The starting design was an antibody Fv against a DUF3168 domain-containing protein from Psychrobacter, or possibly one domain of it. All structures and binding changes described here came from computational prediction, and none was measured.

Target sequence: MKAGDRLYPLLGPLVDGRIYPMIATESADQTRPYIIWQIISSIPEVTDDGVTGHEWVRVQIDIYHDDYDECTDLAHKVIGSISDNIHPSEYENSQQSYETESKLFRQSLDVEFWQTTPFT

Starting design: VH: EVQLQQSGAELVRPGALVKLSCKASGFTVKNHAIHWVKQRPEQGLELIGWIDARRDDTIYDPKFQDKASITADTSSNTAYLQLSSLTSEDTAVYYCARRSIGAFKYWGQGTTLTVSS VL: DIKMTQSPSSMSASLGESVTITCKASRDIFKHLSWYQQKPWKSPKTLIYYADYLADGVPSRFSGSGSGQDYSLTISSLESDDTATYYCLQSVSSPGTFGSGTKLELK

Structure prediction before any mutation:
Amino acid sequence: MKAGDRLYPLLGPLVDGRIYPMIATESADQTRPYIIWQIISSIPEVTDDGVTGHEWVRVQIDIYHDDYDECTDLAHKVIGSISDNIHPSEYENSQQSYETESKLFRQSLDVEFWQTTPFT
Amino acid sequence: EVQLQQSGAELVRPGALVKLSCKASGFTVKNHAIHWVKQRPEQGLELIGWIDARRDDTIYDPKFQDKASITADTSSNTAYLQLSSLTSEDTAVYYCARRSIGAFKYWGQGTTLTVSS
Amino acid sequence: DIKMTQSPSSMSASLGESVTITCKASRDIFKHLSWYQQKPWKSPKTLIYYADYLADGVPSRFSGSGSGQDYSLTISSLESDDTATYYCLQSVSSPGTFGSGTKLELK
């Protein structure tokens, strides 16, 4: 399964389906809260027969909310949902920032897990 | 349980103004946007727009920008659709709806508006 | 804004047959597509969300598929209760856009 297909069923319920890849951000419904994700690095699995189509991806997950405590609570739910349902997975980092122009709190999470891209 | 209860049928004259209501229960309109949908007789569904009652922000389809005004009253947990300068083109069933996991899972029963000369 | 092209506009089929309804978006909607069933005088009912997830209480003879710009709804083993109009909706952008609808009648 691709990363987005793994994330949507787990995180969608938390944000009424407002979870989008970074490339969709301009088109996205930004009713708060919402989640943006992007793959920031990937390491392909390689065997004697070449690449397998499995990749260990590092995904940045950005949680946007206009309430500080609700943003933090949502971030904990996101981490919990991934760690409980994606095996193996790694939680690497958490950063909080404030987007002054949009007046949004942002919680950025780095997580790692396997994705599988179909072969041609 | 989540429910959306809409106001009753309206019969109005051209040029008039009408205000339709959608009362939410089982959730607060501060936490979920309320959407309005138009369906003319024997025709498809058109999204009018929606309100984010927490921020008092509205989004409209450009087709309805000068026709519709969407508001909410958080104390009564009710959203409203106001339609102005009514014509026969405004004769339709109007639904309110709420999203769940990216789809409109919850719908009001619809309000029939008839604009007759 | 995103245009949704739904086809066919109407169809007739027999009990037990399989039918497919399609929606094409004017740009990638990243699987933010849902399908609705509407019977006369009733509010729409959600069938499918995120292109291929079956909503609670919907029979498994309904299935969705697609990605990018191209999506479909398949109804296998048609039953008399499936007589309805079907709509797709894109929800990647705001406000969302419905397809024009497909009226399904049983012979």

Antibody residues carry H: or L: for the heavy or light chain and are numbered sequentially along each chain. Residues without a prefix belong to the target.

The light chain lay across the helix bearing Asp5, Tyr8 and Pro9, the strand from Ile19 to Pro21, and the loop beyond it. The heavy chain reached Pro13, Asp16 and Thr31, while H:Arg54, H:Arg55 and H:Arg99 formed salt bridges with Glu70, Asp66 and Asp29, respectively.

## Design 1: H:I101V and L:Y53L

H:Ile101, in CDR-H3, packed on Pro13 and hydrogen-bonded to Tyr8 through its backbone. L:Tyr53, in CDR-L2, rested on Pro9. Together, the replacements were expected to enhance affinity, and this design became the current lead.

H:Val101 kept both contacts and added Gly12, while L:Leu53 only grazed Tyr8 and Pro9. Smaller side chains may have fitted the helix more comfortably, though neither could be credited separately.

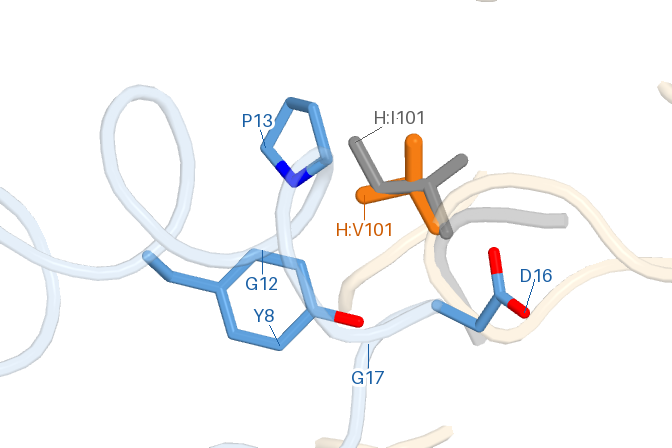
H:I101V beside Tyr8, Gly12, Pro13 and Asp16, with the old side chain gray, the new one orange and target residues blue. The close-ups each come from a single predicted structure, whose polar contacts are dashed; only those that persist from model to model count as bonds in the text.

## Design 2: L:S94K

L:Ser94, in CDR-L3, lay against Asp29. Lysine was expected to enhance affinity and was carried forward into the current lead.

L:Lys94 packed on Ala28 and formed a backbone-to-backbone hydrogen bond with Ser27. No salt bridge appeared, so the benefit may have come from better seating of the two loops.

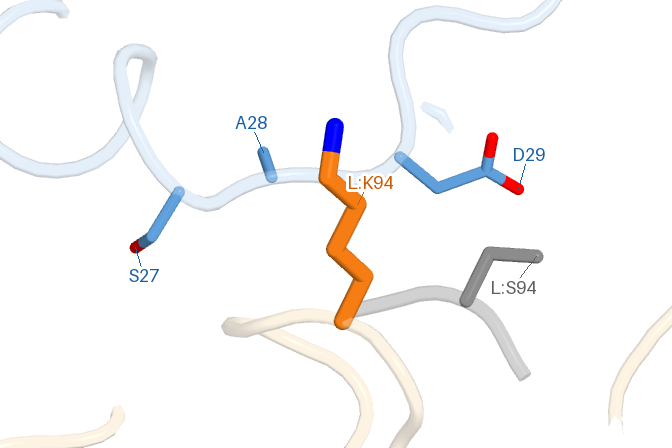
L:S94K with Ser27, Ala28 and Asp29.

## Design 3: H:D52E and H:R99K

H:Asp52, in CDR-H2, packed on Thr31, and H:Arg99, in CDR-H3, paired with Asp29. Although both replacements conserved charge, they were expected to reduce affinity.

H:Glu52 still met Thr31, but H:Lys99 lost the salt bridge and barely reached Asp16. Lysine's shorter reach and the longer acid were both possible causes.

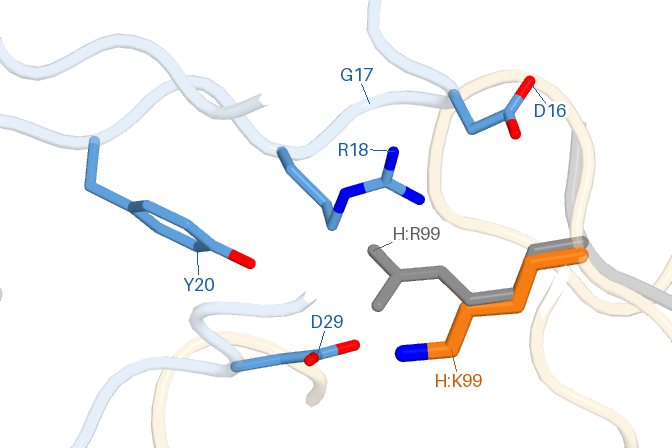
H:R99K among Asp16, Arg18, Tyr20 and Asp29.

## Design 4: H:V101I and L:S93D

H:Val101 contacted Tyr8 and Pro13, and L:Ser93, in CDR-L3, hydrogen-bonded to Ser27. Affinity was expected to stay about the same, so the current lead remained.

H:Ile101 kept the Tyr8 bond without the Pro13 packing. L:Asp93 preserved the bond to Ser27, plausibly because aspartate, like serine, can accept one.

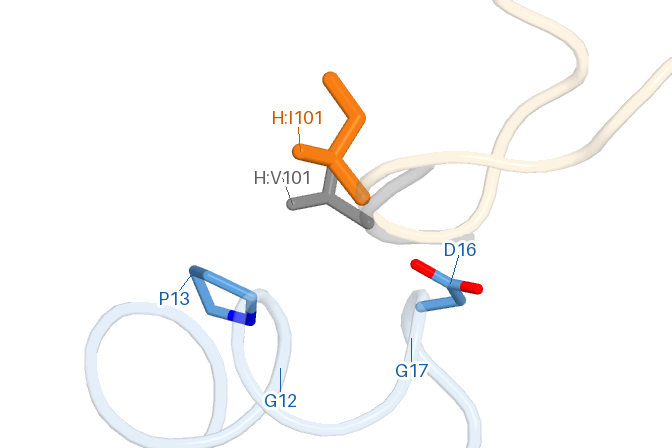
H:V101I near Gly12, Pro13, Asp16 and Gly17.

## Design 5: H:V101I and L:V92F

The same replacement beside Tyr8 and Pro13 was paired with one at CDR-L3's L:Val92, which only brushed Tyr20, Ala24, Ser27 and Ala28. No appreciable change in affinity was expected.

H:Ile101 retained valine's contacts. L:Phe92 packed on Pro21 and Ala24, and the heavy-chain arginines gained contacts, but L:Phe30 lost Ala24. The new ring may partly have taken over its neighbor's role.

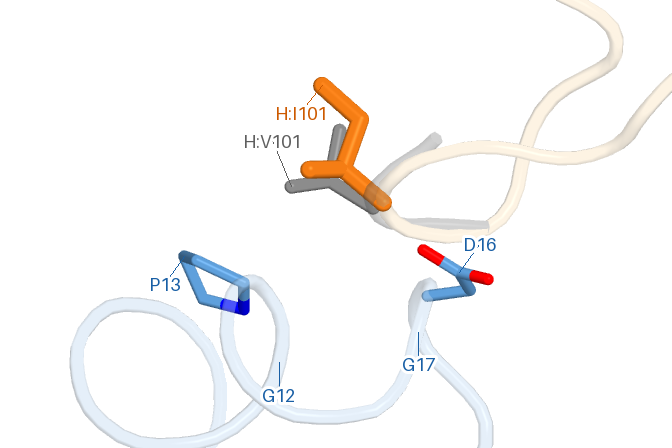
H:V101I with Gly12, Pro13, Asp16 and Gly17.

## Design 6: H:D52E and H:V101I

H:Asp52 sat against Thr31, and H:Val101 against Tyr8 and Pro13. This pairing was expected to reduce affinity.

H:Glu52 kept Thr31 and bonded to the Arg32 backbone, but brought its negative charge close to Asp66. H:Ile101 held only the Tyr8 bond. Since isoleucine had been tolerated in designs 4 and 5, repulsion from the longer acid seemed the likelier cause.

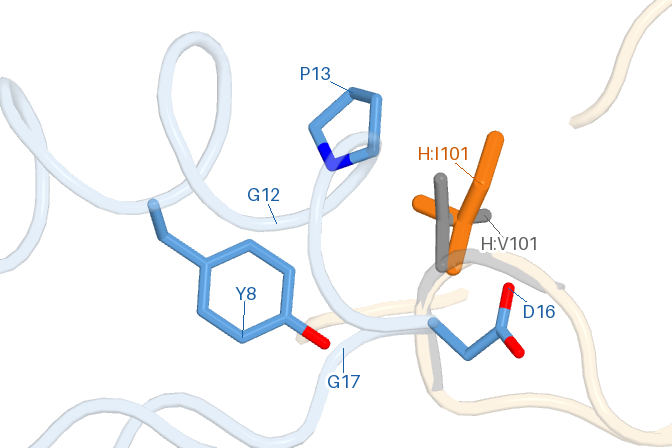
H:V101I alongside Tyr8, Gly12, Pro13 and Asp16.

## Design 7: H:R99K and H:V101I

Both replacements fell in CDR-H3, where H:Arg99 engaged Asp29 and H:Val101 met Tyr8 and Pro13. They were expected to reduce affinity sharply.

H:Lys99 scarcely touched Asp16 and Asp29, and H:Ile101 packed on Pro13 without bonding to Tyr8. Losing two polar links together may have loosened the loop.

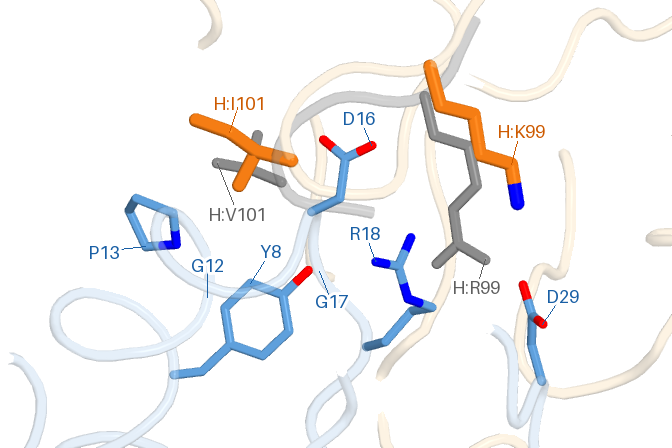
H:V101I and H:R99K with Tyr8, Pro13, Asp16 and Asp29.

## Design 8: H:R99S and L:S93D

H:Arg99 supplied the salt bridge to Asp29, and L:Ser93 the hydrogen bond to Ser27. Replacing both was expected to leave affinity essentially unchanged.

H:Ser99 hydrogen-bonded to Asp16, as did the H:Gly102 backbone, while L:Asp93 made only glancing contacts. The salt bridge thus appeared dispensable, perhaps because serine, unlike lysine, found a substitute bond.

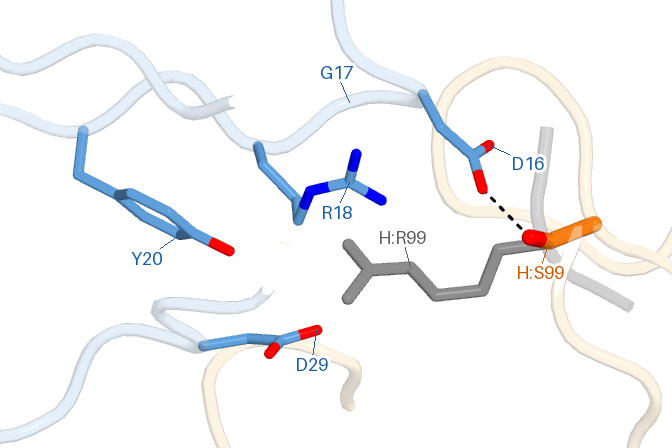
H:R99S among Asp16, Arg18, Tyr20 and Asp29.

## Design 9: L:Y50E and L:V92Y

L:Tyr50, in CDR-L2, hydrogen-bonded to Asp5 and packed on Asp5 and Tyr8. L:Val92 lightly touched Tyr20 and the following loop. A large reduction in affinity was expected.

No reliable pose emerged, leaving the new contacts unknown. Exchanging an aromatic ring for an acid beside Asp5 was a plausible cause, particularly as position L:92 had accepted phenylalanine, but tyrosine there could also have contributed.

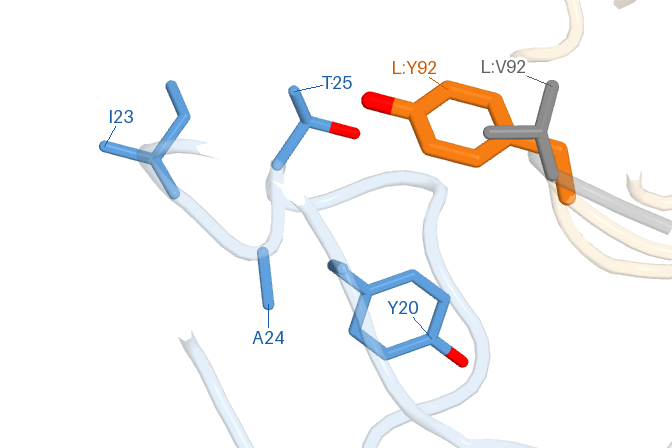
L:V92Y with Tyr20, Ile23, Ala24 and Thr25.

## Design 10: H:R54V and H:R99Y

H:Arg54, in CDR-H2, paired with Glu70, and H:Arg99 with Asp29. The two replacements were expected to reduce affinity greatly.

The complex could not be placed with confidence. Removing two positive charges probably weakened the match to this acidic surface, although their separate effects were unresolved.

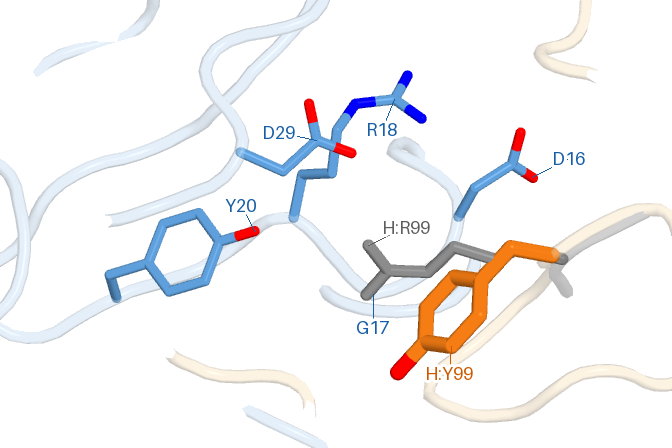
H:R99Y laid onto the earlier design's pose, near Asp16, Arg18, Tyr20 and Asp29.

## Design 11: H:R55L and H:G102L

H:Arg55, in CDR-H2, formed a salt bridge with Asp66, packed on Arg32 and bonded to its backbone. H:Gly102, in CDR-H3, shared a backbone hydrogen bond with Asp16. With leucine at both sites, affinity was expected to fall steeply.

The predicted pose was again uncertain. Leucine could not reproduce arginine's polar bonds, and a side chain in place of glycine may have crowded the loop.

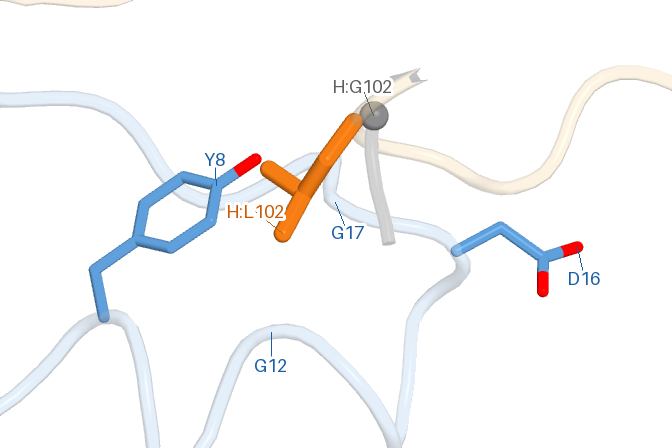
H:G102L overlaid on the earlier design's pose, with Tyr8, Gly12, Asp16 and Gly17.

## Design 12: L:H32S and L:K94T

L:His32, in CDR-L1, packed on Tyr8 and Tyr20 and bonded to the Ile19 backbone. L:Lys94 contacted Ser27 and Ala28. This design was expected to reduce affinity markedly.

L:Ser32 had no stable contact, whereas L:Thr94 kept the Ser27 backbone bond and packed on Asp29. H:Arg54 gained a salt bridge to Asp66. The missing histidine ring seemed the likelier problem, since serine was too short to span its partners.

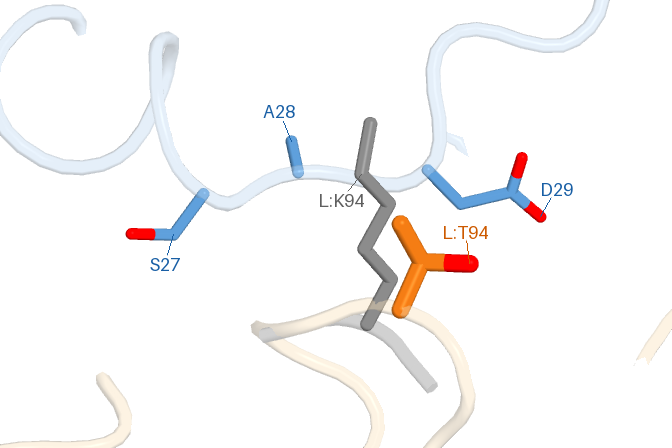
L:K94T beside Ser27, Ala28 and Asp29.

## Design 13: H:V101I

H:Val101, with its Tyr8 bond and Pro13 packing, was now replaced alone. The expected affinity was about the same as the current lead's.

H:Ile101 only skimmed Tyr8, Asp16 and Gly17. These lighter contacts did not explain the unchanged outcome, but either branched side chain seemed acceptable.

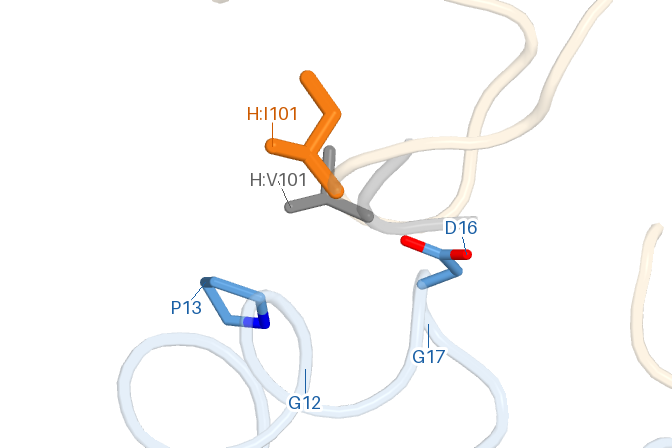
H:V101I next to Gly12, Pro13, Asp16 and Gly17.

## Design 14: L:Y49D and L:V92Q

The framework residue L:Tyr49 packed on Tyr8, while L:Val92 sat loosely near Tyr20 and Ala24. The pair was expected to enhance affinity, and both replacements entered the current lead.

L:Asp49 hydrogen-bonded to Tyr8, and L:Gln92 packed on Tyr20 and bonded to the Ala24 backbone. H:Val101 traded its Tyr8 bond for one to the Gly17 backbone, H:Gly102 lost its Asp16 bond, and L:His32 no longer packed on Tyr8. The new polar contacts apparently outweighed those losses.

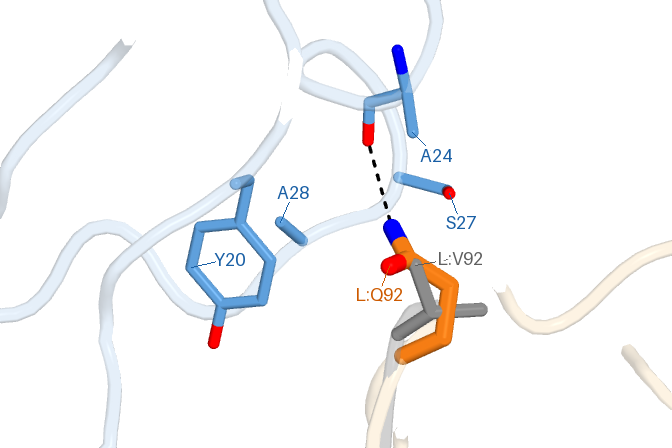
L:V92Q with Tyr20, Ala24, Ser27 and Ala28.

## Design 15: L:Q92V

L:Gln92, which engaged Tyr20 and Ala24, was returned to valine with L:Asp49 retained. The reversion was expected to reduce affinity, so glutamine stayed.

L:Val92 lost both contacts and formed a backbone bond with Asp29. Elsewhere, H:Gly102 bonded to Tyr8 and L:Leu53 left Pro9. This isolated a contribution from glutamine, probably because its amide could reach the Ala24 backbone.

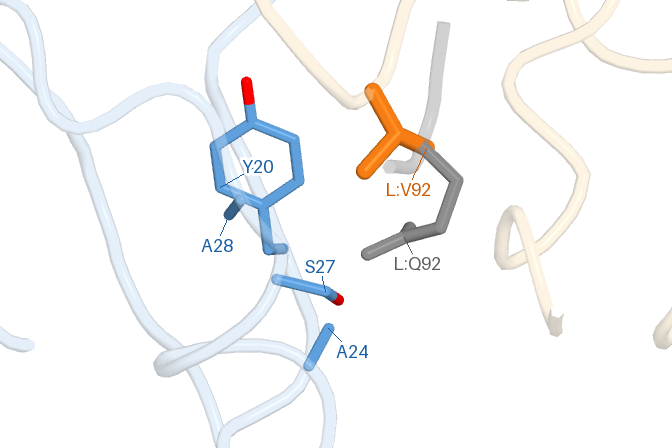
L:Q92V near Tyr20, Ala24, Ser27 and Ala28.

## What the predictions favored

Design 14 was the best overall, carrying H:I101V, L:Y49D, L:Y53L, L:V92Q and L:S94K. Its interface was confidently modelled, and its expected affinity was far above that of the starting design.

Final design: VH: EVQLQQSGAELVRPGALVKLSCKASGFTVKNHAIHWVKQRPEQGLELIGWIDARRDDTIYDPKFQDKASITADTSSNTAYLQLSSLTSEDTAVYYCARRSVGAFKYWGQGTTLTVSS VL: DIKMTQSPSSMSASLGESVTITCKASRDIFKHLSWYQQKPWKSPKTLIDYADLLADGVPSRFSGSGSGQDYSLTISSLESDDTATYYCLQSQSKPGTFGSGTKLELK

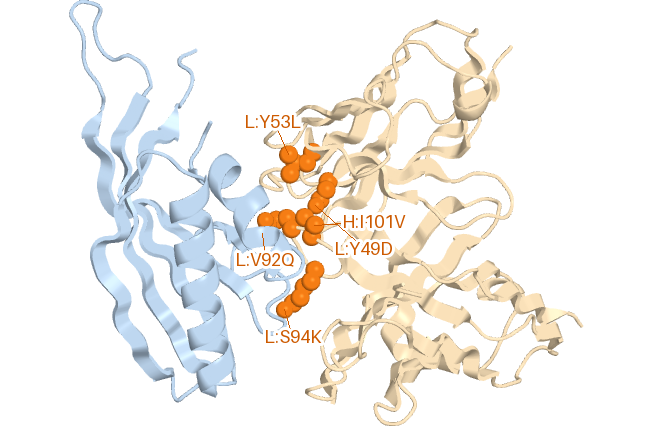
The final complex, with the target pale blue, the binder pale orange and side chains that differ from the start as orange spheres.

The predictions favored rings on the helix and strand: L:Tyr50 against Asp5 and Tyr8, L:His32 at Ile19 and Tyr20, and L:Phe30, never replaced, over Pro21 to Ala24. The clearest individual benefits came from a long, neutral hydrogen-bonding side chain at L:92 and lysine at L:94. Valine or isoleucine suited H:101 near Pro13, while L:Asp49 and L:Leu53 were supported only in combination with other replacements.

The acidic patches were matched by positive side chains, with H:Arg54 at Glu70, H:Arg55 at Asp66 and L:Lys31 at Asp5. Position H:99 tolerated arginine or serine. On evidence from paired replacements, the predictions argued against lysine there, a longer acid at H:52, an acid at L:50, a small residue at L:32, bulk at H:102, and hydrophobic substitutes for the CDR-H2 arginines.